The binder covered a largely greasy patch of helix and loop, edged with acidic side chains, on an XRE family transcriptional regulator from Pedobacter. The binder was a nanobody, numbered here sequentially along its chain. All structures were computed, and every reported effect on binding came from calculation rather than experiment.

Target sequence: MKYKEMKLTFGQKFVLLRQIADRTEAETALLLKKRLDSYLKHEADFLYPTEALLRRTASLYGLSYQELLEFGEFD

Starting nanobody: QVQLVESGGGLAQAGGSLRLSCAASGRTSGIKRMAWFRQPPGKEREFVAAGYTRTDLTYYADSVKGRFTISRDNAKNTVYLQMNSLKPEDTAVYYCAASEGISGWSLGDFDYWGQGTQVTVSS

Predicted structure:
Amino acid sequence: MKYKEMKLTFGQKFVLLRQIADRTEAETALLLKKRLDSYLKHEADFLYPTEALLRRTASLYGLSYQELLEFGEFD
Amino acid sequence: QVQLVESGGGLAQAGGSLRLSCAASGRTSGIKRMAWFRQPPGKEREFVAAGYTRTDLTYYADSVKGRFTISRDNAKNTVYLQMNSLKPEDTAVYYCAASEGISGWSLGDFDYWGQGTQVTVSS
């Protein structure tokens, strides 16, 4: 059995969840209490998210923290 | 408040193909993902494939990977299941399901269900 490779970066998770929720980058940054420029760096993988940001993000989308970490890793 | 209607089921030979459709109507704006489940004779309903309505992210059960493809037409609020290289083991009632949630792939995670369409694959 081969080790499962991670499929999505955190930036990719941010983009996909925002698109699923049908929100703009600016709306999402506001809801996450982030400056827009900082949020855009997270979507581009130029800034590593803190655990606090990840927990706020999970709450925004109605996910547990573990569900956010596993998002896009189905199977 | 959301209705799902499957079509496209029928009889196929092993190795053949069928395409299922699921049309959604009613208050569909809150739907975030749509899925196919199936119930083989004498067995419990099982996950087959799913996709999100606003992204191209898709998921497949291992038993159908490489043979089945889920796709959508958002203008028609319709999801499709292209079923290729059919096997007798694919014989089941196929159900379309929809969810307003983002995660969870069990039966209880889907809010709306169609009535099902029979697929029978003979050897």

In the starting model, the nanobody's CDR1 and CDR2 loops lay against the target's helix around Ile20. CDR3 reached the target's Tyr61, Leu63 and Glu67, while CDR2 and the framework met its tail, from Phe71 to Asp75. Each variant was built on the working design, the best so far, and compared with it.

The first variant combined Y52D, T55I and Y59R in CDR2. Tyr52 had rested on the target's Ile20 and Phe71, and Thr55 on its Leu16. Tyr59 had touched target Phe74 and hydrogen-bonded to the backbone of Gly72. Put simply, the swaps were predicted to make the binder stick much less tightly. No reliable pose emerged. Putting charges where aromatic rings had met greasy side chains was a plausible cause.

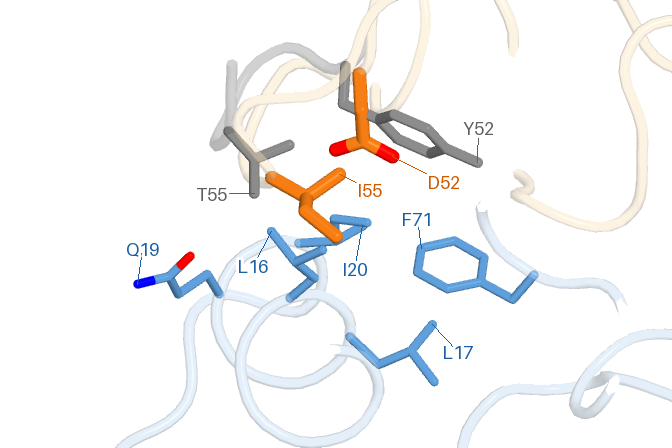
T55I and Y52D, overlaid on the earlier pose near target Leu16, Ile20 and Phe71, with old side chains gray, new ones orange and target residues blue. Dashes in these pictures mark polar contacts in a single prediction; some don't hold up in repeat predictions, and the text doesn't count them.

Next came I31T, at a CDR1 position with no steady contact, and T55V, at the threonine touching target Leu16. The resulting complex was likely tighter, and this became the working design. Thr31 stayed off the target, while Val55 reached its Leu16, Gln19 and Ile20. Trading a hydroxyl for a methyl probably suited that greasy spot, though neither swap was tested alone. The framework lost Phe47's contact with target Phe74 and Lys65's salt bridge to target Asp75.

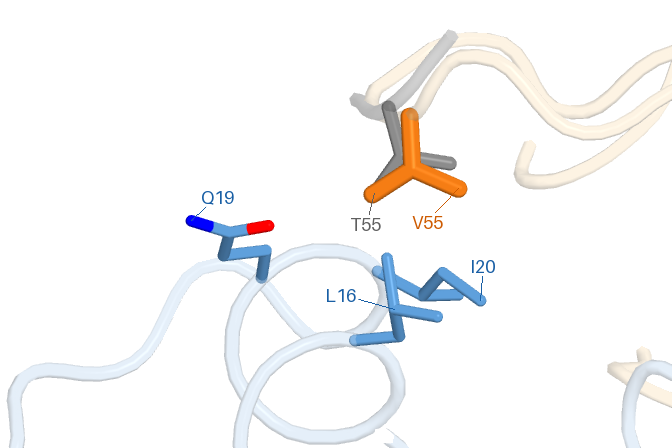
T55V beside target Leu16, Gln19 and Ile20.

Y52N was then tried with I102T and S103G in CDR3. Tyr52 had lain on target Ile20, Ile102 had spanned the target's Leu17, Ile20, Tyr61 and Leu63, and Ser103 had grazed its Leu63 and Glu67. This variant was dropped, with far weaker predicted binding. The model could not place it convincingly, perhaps because smaller, more polar residues left the hydrophobic patch poorly covered.

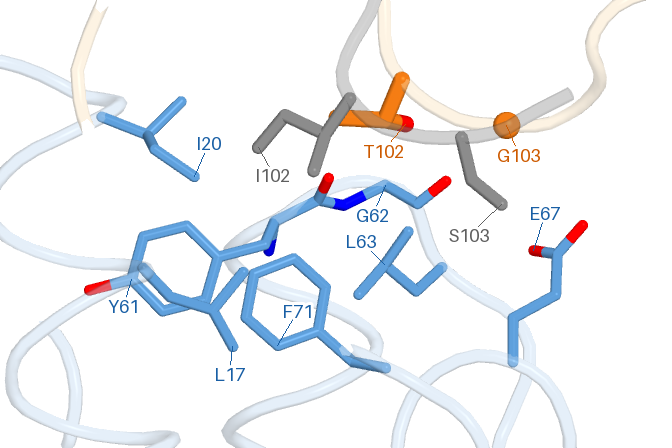
I102T and S103G, overlaid on the earlier pose near target Ile20, Tyr61, Leu63 and Glu67.

R54F and T58E both altered CDR2. Arg54 had lain along the target's Gln19 and Ile20, hydrogen-bonding to the Ile20 backbone and forming a salt bridge with Asp22; Thr58 had no regular partner. In short, the predicted result was much worse. There was no dependable pose to inspect, but phenylalanine could supply neither of the arginine's polar interactions, which may have explained the loss.

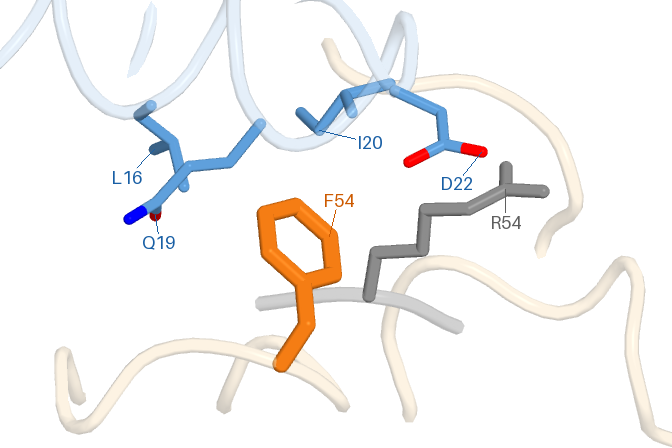
R54F near target Gln19, Ile20 and Asp22.

T53V in CDR2 and G101R in CDR3 replaced residues that had no steady hold on the target. With these swaps, predicted affinity increased, and both were carried forward. Neither new side chain made a lasting contact, so the contacts did not explain the gain. An effect on loop shape was one possibility.

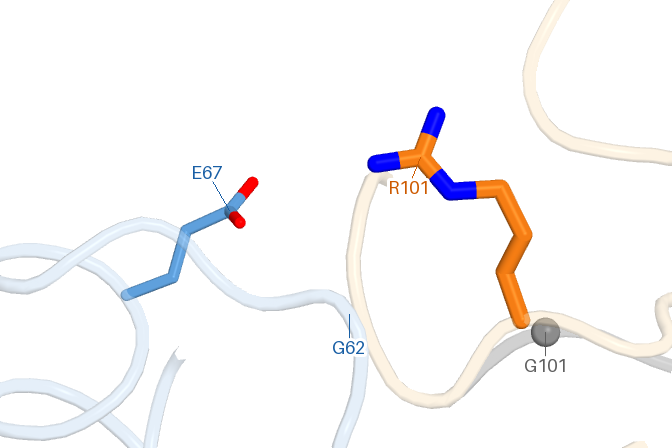
G101R with target Gly62 and Glu67.

The following variant paired T58P, at a position without a steady partner, with S103L, whose serine had touched target Glu67. The pair was predicted to make the binder stick less tightly and was set aside. Pro58 stayed clear of the target, while Leu103 reached its Leu63, Glu67 and Phe74. That broader contact left the decline unexplained, and either swap could have been responsible.

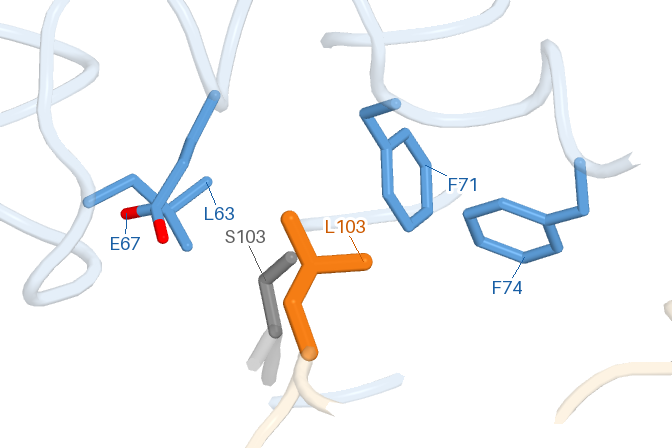
S103L among target Leu63, Glu67, Phe71 and Phe74.

S103L was also tried with R33L in CDR1 and W105Y in CDR3. Ser103 had touched target Glu67, Arg33 had no steady contact, and Trp105 had only brushed target Phe74. This complex was likely tighter than the working design's, and all three swaps were kept. Leu103 again met the target's Leu63, Glu67 and Phe74, Tyr105 only skimmed Phe74, and Leu33 made no steady contact. Elsewhere, Lys32 gained target Ala21 and Lys65 regained its salt bridge to target Asp75, while Ile102 lost target Leu17. Since Leu103 had made the same contacts in the previous variant, the gain probably depended on the accompanying swaps.

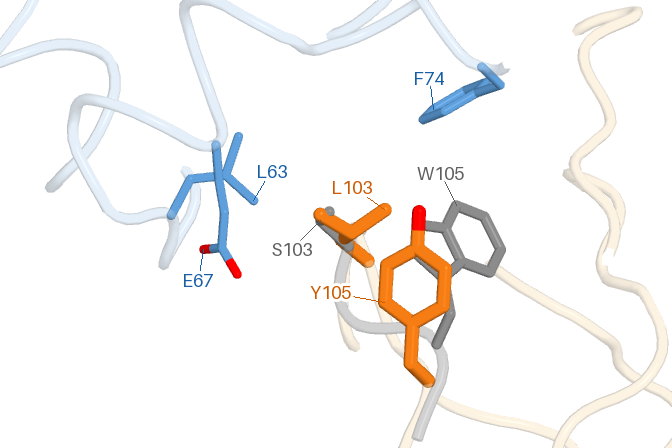
S103L and W105Y near target Leu63, Glu67 and Phe74.

V55G came with R101G and D111K in CDR3. Val55 had covered the target's Leu16, Gln19 and Ile20, whereas Arg101 and Asp111 had no lasting partners. The variant was discarded, as its computed binding was far weaker. Gly55 only grazed target Gln19, and the pose shifted. Tyr59 picked up target Gly72 and Ile102 target Leu17, but Lys32 lost target Ala21 and Arg54 lost its packing and hydrogen bond to target Ile20. Removing the valine side chain may have unseated CDR2, although the CDR3 swaps could also have contributed.

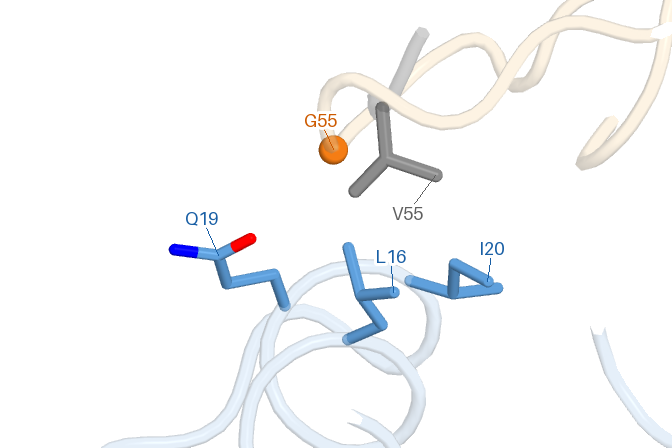
V55G beside target Leu16, Gln19 and Ile20.

T31I and Y105W restored two starting residues. Thr31 had been off the interface, and Tyr105 had lightly touched target Phe74. In a word, the prediction was worse, and neither swap was kept. Neither restored residue held a steady contact, Leu103 lost target Phe74, and Lys65 lost target Asp75. The bulkier tryptophan may have disturbed the fit against the target's tail, but its effect was not separated from that of Ile31.

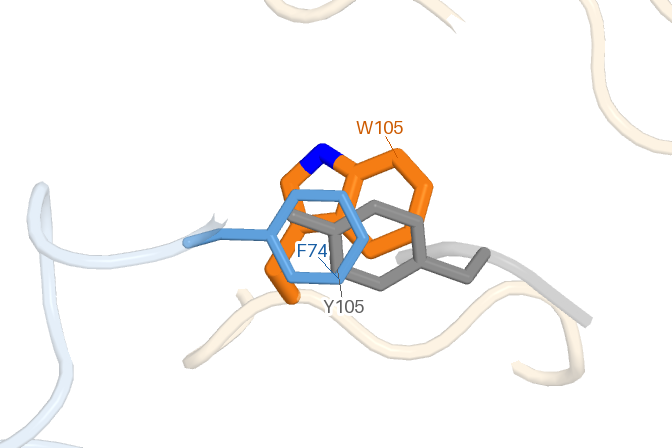
Y105W near target Phe74, with the old binder overlaid on the new pose.

K32V, Y52F and I102Y changed all three CDRs around target Ile20, which each old residue had touched. Lys32 had also met the target's Ala21, Tyr52 its Phe71, and Ile102 its Tyr61 and Leu63. With this set, predicted affinity fell sharply. Phe52 kept the tyrosine's contacts, but Val32 no longer reached target Ala21, and Arg54 lost target Gln19. Tyr102 gave up the target's Leu63 for its Leu17 and Ala21, suggesting that a ring fitted this site differently from a branched side chain. The working design stood.

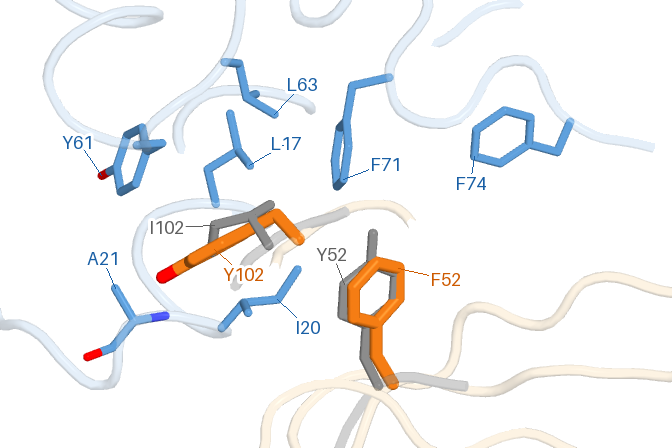
I102Y and Y52F among target Leu17, Ile20, Ala21, Tyr61, Leu63 and Phe71.

T58P was next combined with D111A. Thr58 had just brushed target Phe74, and Asp111 had no steady contact. Put simply, this binder was predicted to stick about as well as before, so the working design was unchanged. Pro58 brushed the same residue, Ala111 stayed away, and Lys65 added a hydrogen bond to the backbone of target Asp75. Both positions seemed peripheral, which made proline alone a doubtful explanation for the earlier decline with S103L.

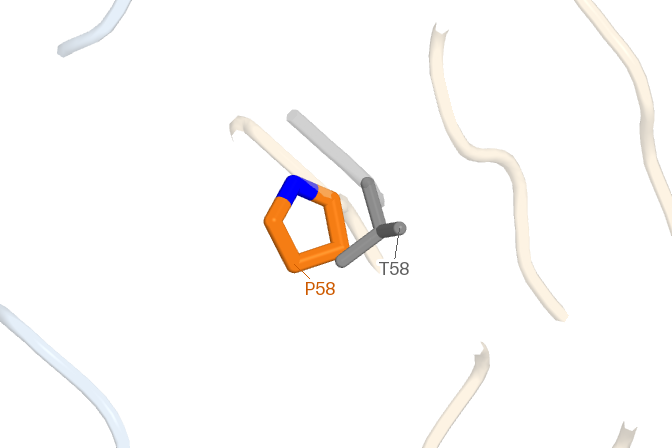
T58P, with no target residue close enough to be drawn.

V55T and Y105F were small chemical changes, at the valine on the target's Leu16, Gln19 and Ile20 and the tyrosine skimming its Phe74. The complex bearing them was likely much looser, and they were not retained. Thr55 lost target Ile20, and Phe105 made no steady contact. The pose moved: Arg54 lost its backbone hydrogen bond, Lys32 lost target Ala21, and Ile102 traded the target's Leu63 for its Leu17. This echoed the Gly55 variant and suggested that valine helped seat CDR2, though the missing tyrosine hydroxyl might also have mattered.

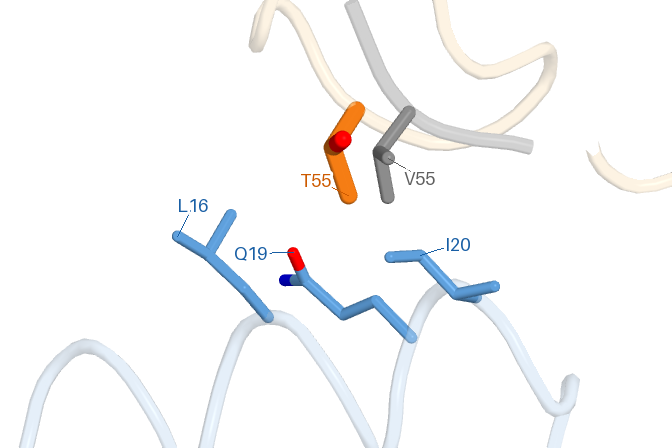
V55T beside target Leu16, Gln19 and Ile20.

R54I and V55F replaced the arginine paired with target Asp22 and the neighboring valine on target Leu16, both of which had touched the target's Gln19 and Ile20. This variant was dropped for much poorer predicted binding. No trustworthy pose was found. Isoleucine could not form the salt bridge, and phenylalanine may have been too large for the valine's site.

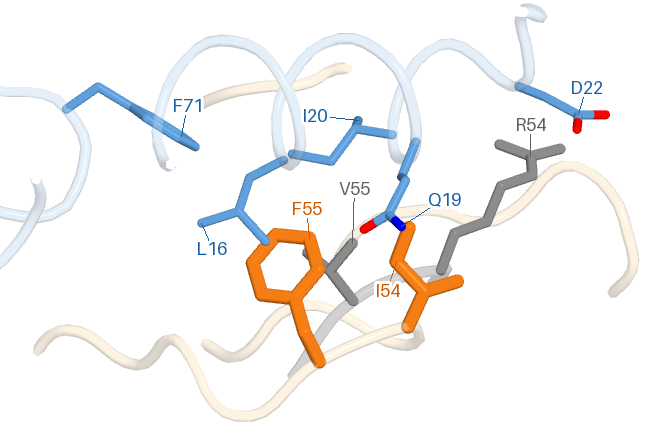
R54I and V55F near target Leu16, Gln19, Ile20 and Asp22.

R54G and V55G removed the same two side chains, which together had covered the target's Leu16, Gln19, Ile20 and Asp22. The computed verdict, in brief, was far worse. The model again settled on no clear pose. Glycines offered neither charge nor packing, and they probably made the loop more flexible as well.

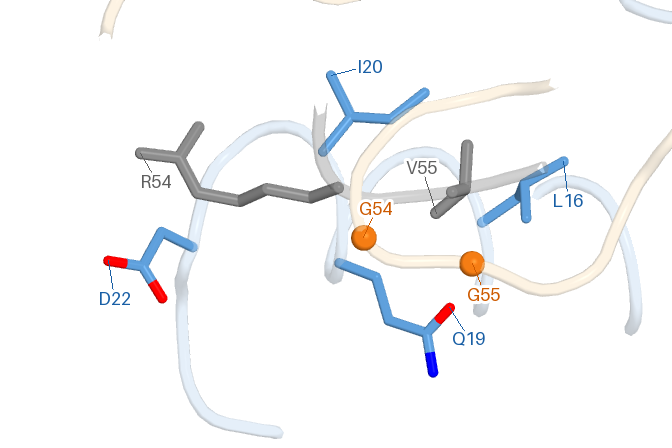
R54G and V55G near target Leu16, Gln19, Ile20 and Asp22.

Y52W, V55Q and Y59S were spread along CDR2. Tyr52 had touched the target's Ile20 and Phe71, Val55 its Leu16, Gln19 and Ile20, and Tyr59 its Phe74. With these swaps, expected affinity dropped steeply, and they were left behind. The binder's placement was uncertain. An oversized ring, a polar group on a greasy spot and the loss of the ring against target Phe74 were all possible causes.

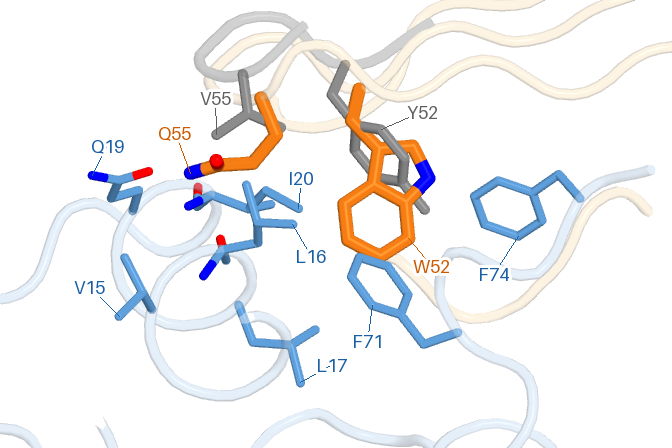
Y52W and V55Q, overlaid on the earlier pose near target Leu16, Gln19, Ile20 and Phe71.

I102H and L103Y put rings into CDR3. Ile102 had met the target's Ile20, Tyr61 and Leu63, and Leu103 its Leu63, Glu67 and Phe74. The swaps were predicted to make the binder stick less tightly, so the working design remained. His102 added the target's Leu17 and Ala21, hydrogen-bonding to the Leu17 backbone, while Tyr103 kept its Glu67 and Phe74. Neither touched target Leu63, and Lys32 lost target Ala21. As with Tyr102, the new contacts apparently did not make up for those given up.

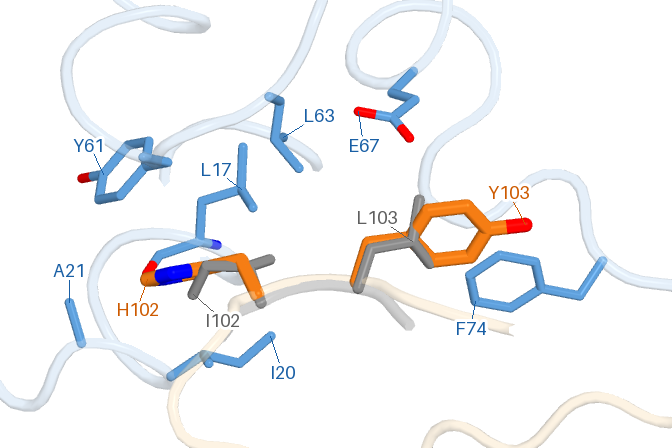
I102H and L103Y among target Leu17, Ile20, Tyr61, Leu63, Glu67 and Phe74.

Y52I and Y59L exchanged the CDR2 tyrosines for aliphatic residues. Tyr52 had lain on the target's Ile20 and Phe71, and Tyr59 on its Phe74. The complex was likely far looser, and the variant was set aside. It yielded no credible pose. Hydrophobicity alone seemed insufficient, perhaps because the target's phenylalanines were better matched by the reach and flat face of a tyrosine.

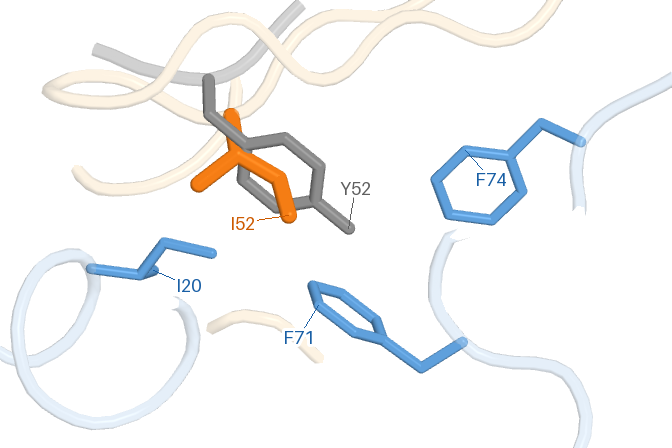
Y52I, overlaid on the earlier pose near target Ile20, Phe71 and Phe74.

The best design overall carried I31T, R33L, T53V, T55V, G101R, S103L and W105Y. It was predicted to bind far better than the starting nanobody, although its modelled interface was only moderately confident.

Final nanobody: QVQLVESGGGLAQAGGSLRLSCAASGRTSGTKLMAWFRQPPGKEREFVAAGYVRVDLTYYADSVKGRFTISRDNAKNTVYLQMNSLKPEDTAVYYCAASERILGYSLGDFDYWGQGTQVTVSS

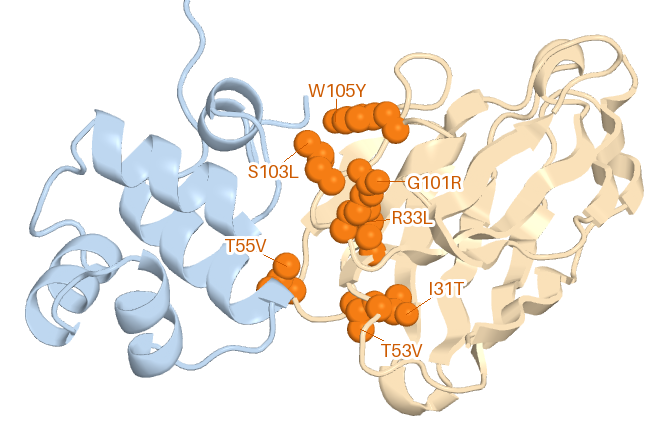
The whole final complex, with the target pale blue, the binder pale orange and side chains that differ from the start as orange spheres.

The predictions favored a binder gathered around the target's Ile20, which Lys32, Tyr52, Arg54, Val55 and Ile102 all touched. In CDR2, they favored arginine at 54 to pair with target Asp22 and bond to the Ile20 backbone, and a small, branched, nonpolar residue at 55 against target Leu16. They also favored tyrosines at 52 and 59, facing the target's Phe71 and Phe74, with Leu57 adding to the cover on Phe71. In CDR3, branched aliphatic residues at 102 and 103 covered target Leu63 in the best design. At the edges, Lys32 reached target Ala21 and Lys65 paired with target Asp75. Thr31, Leu33, Val53, Arg101 and Tyr105 came with predicted gains despite little or no direct contact.

The changes to avoid, on these predictions, were replacing Arg54 or either of those CDR2 tyrosines, putting glycine or a polar or bulky residue at 55, and putting a ring or a small polar residue at 102. Extra contacts alone did not ensure a better prediction. Because every variant carried several swaps, these preferences were inferences from combinations, and no single swap's contribution was established.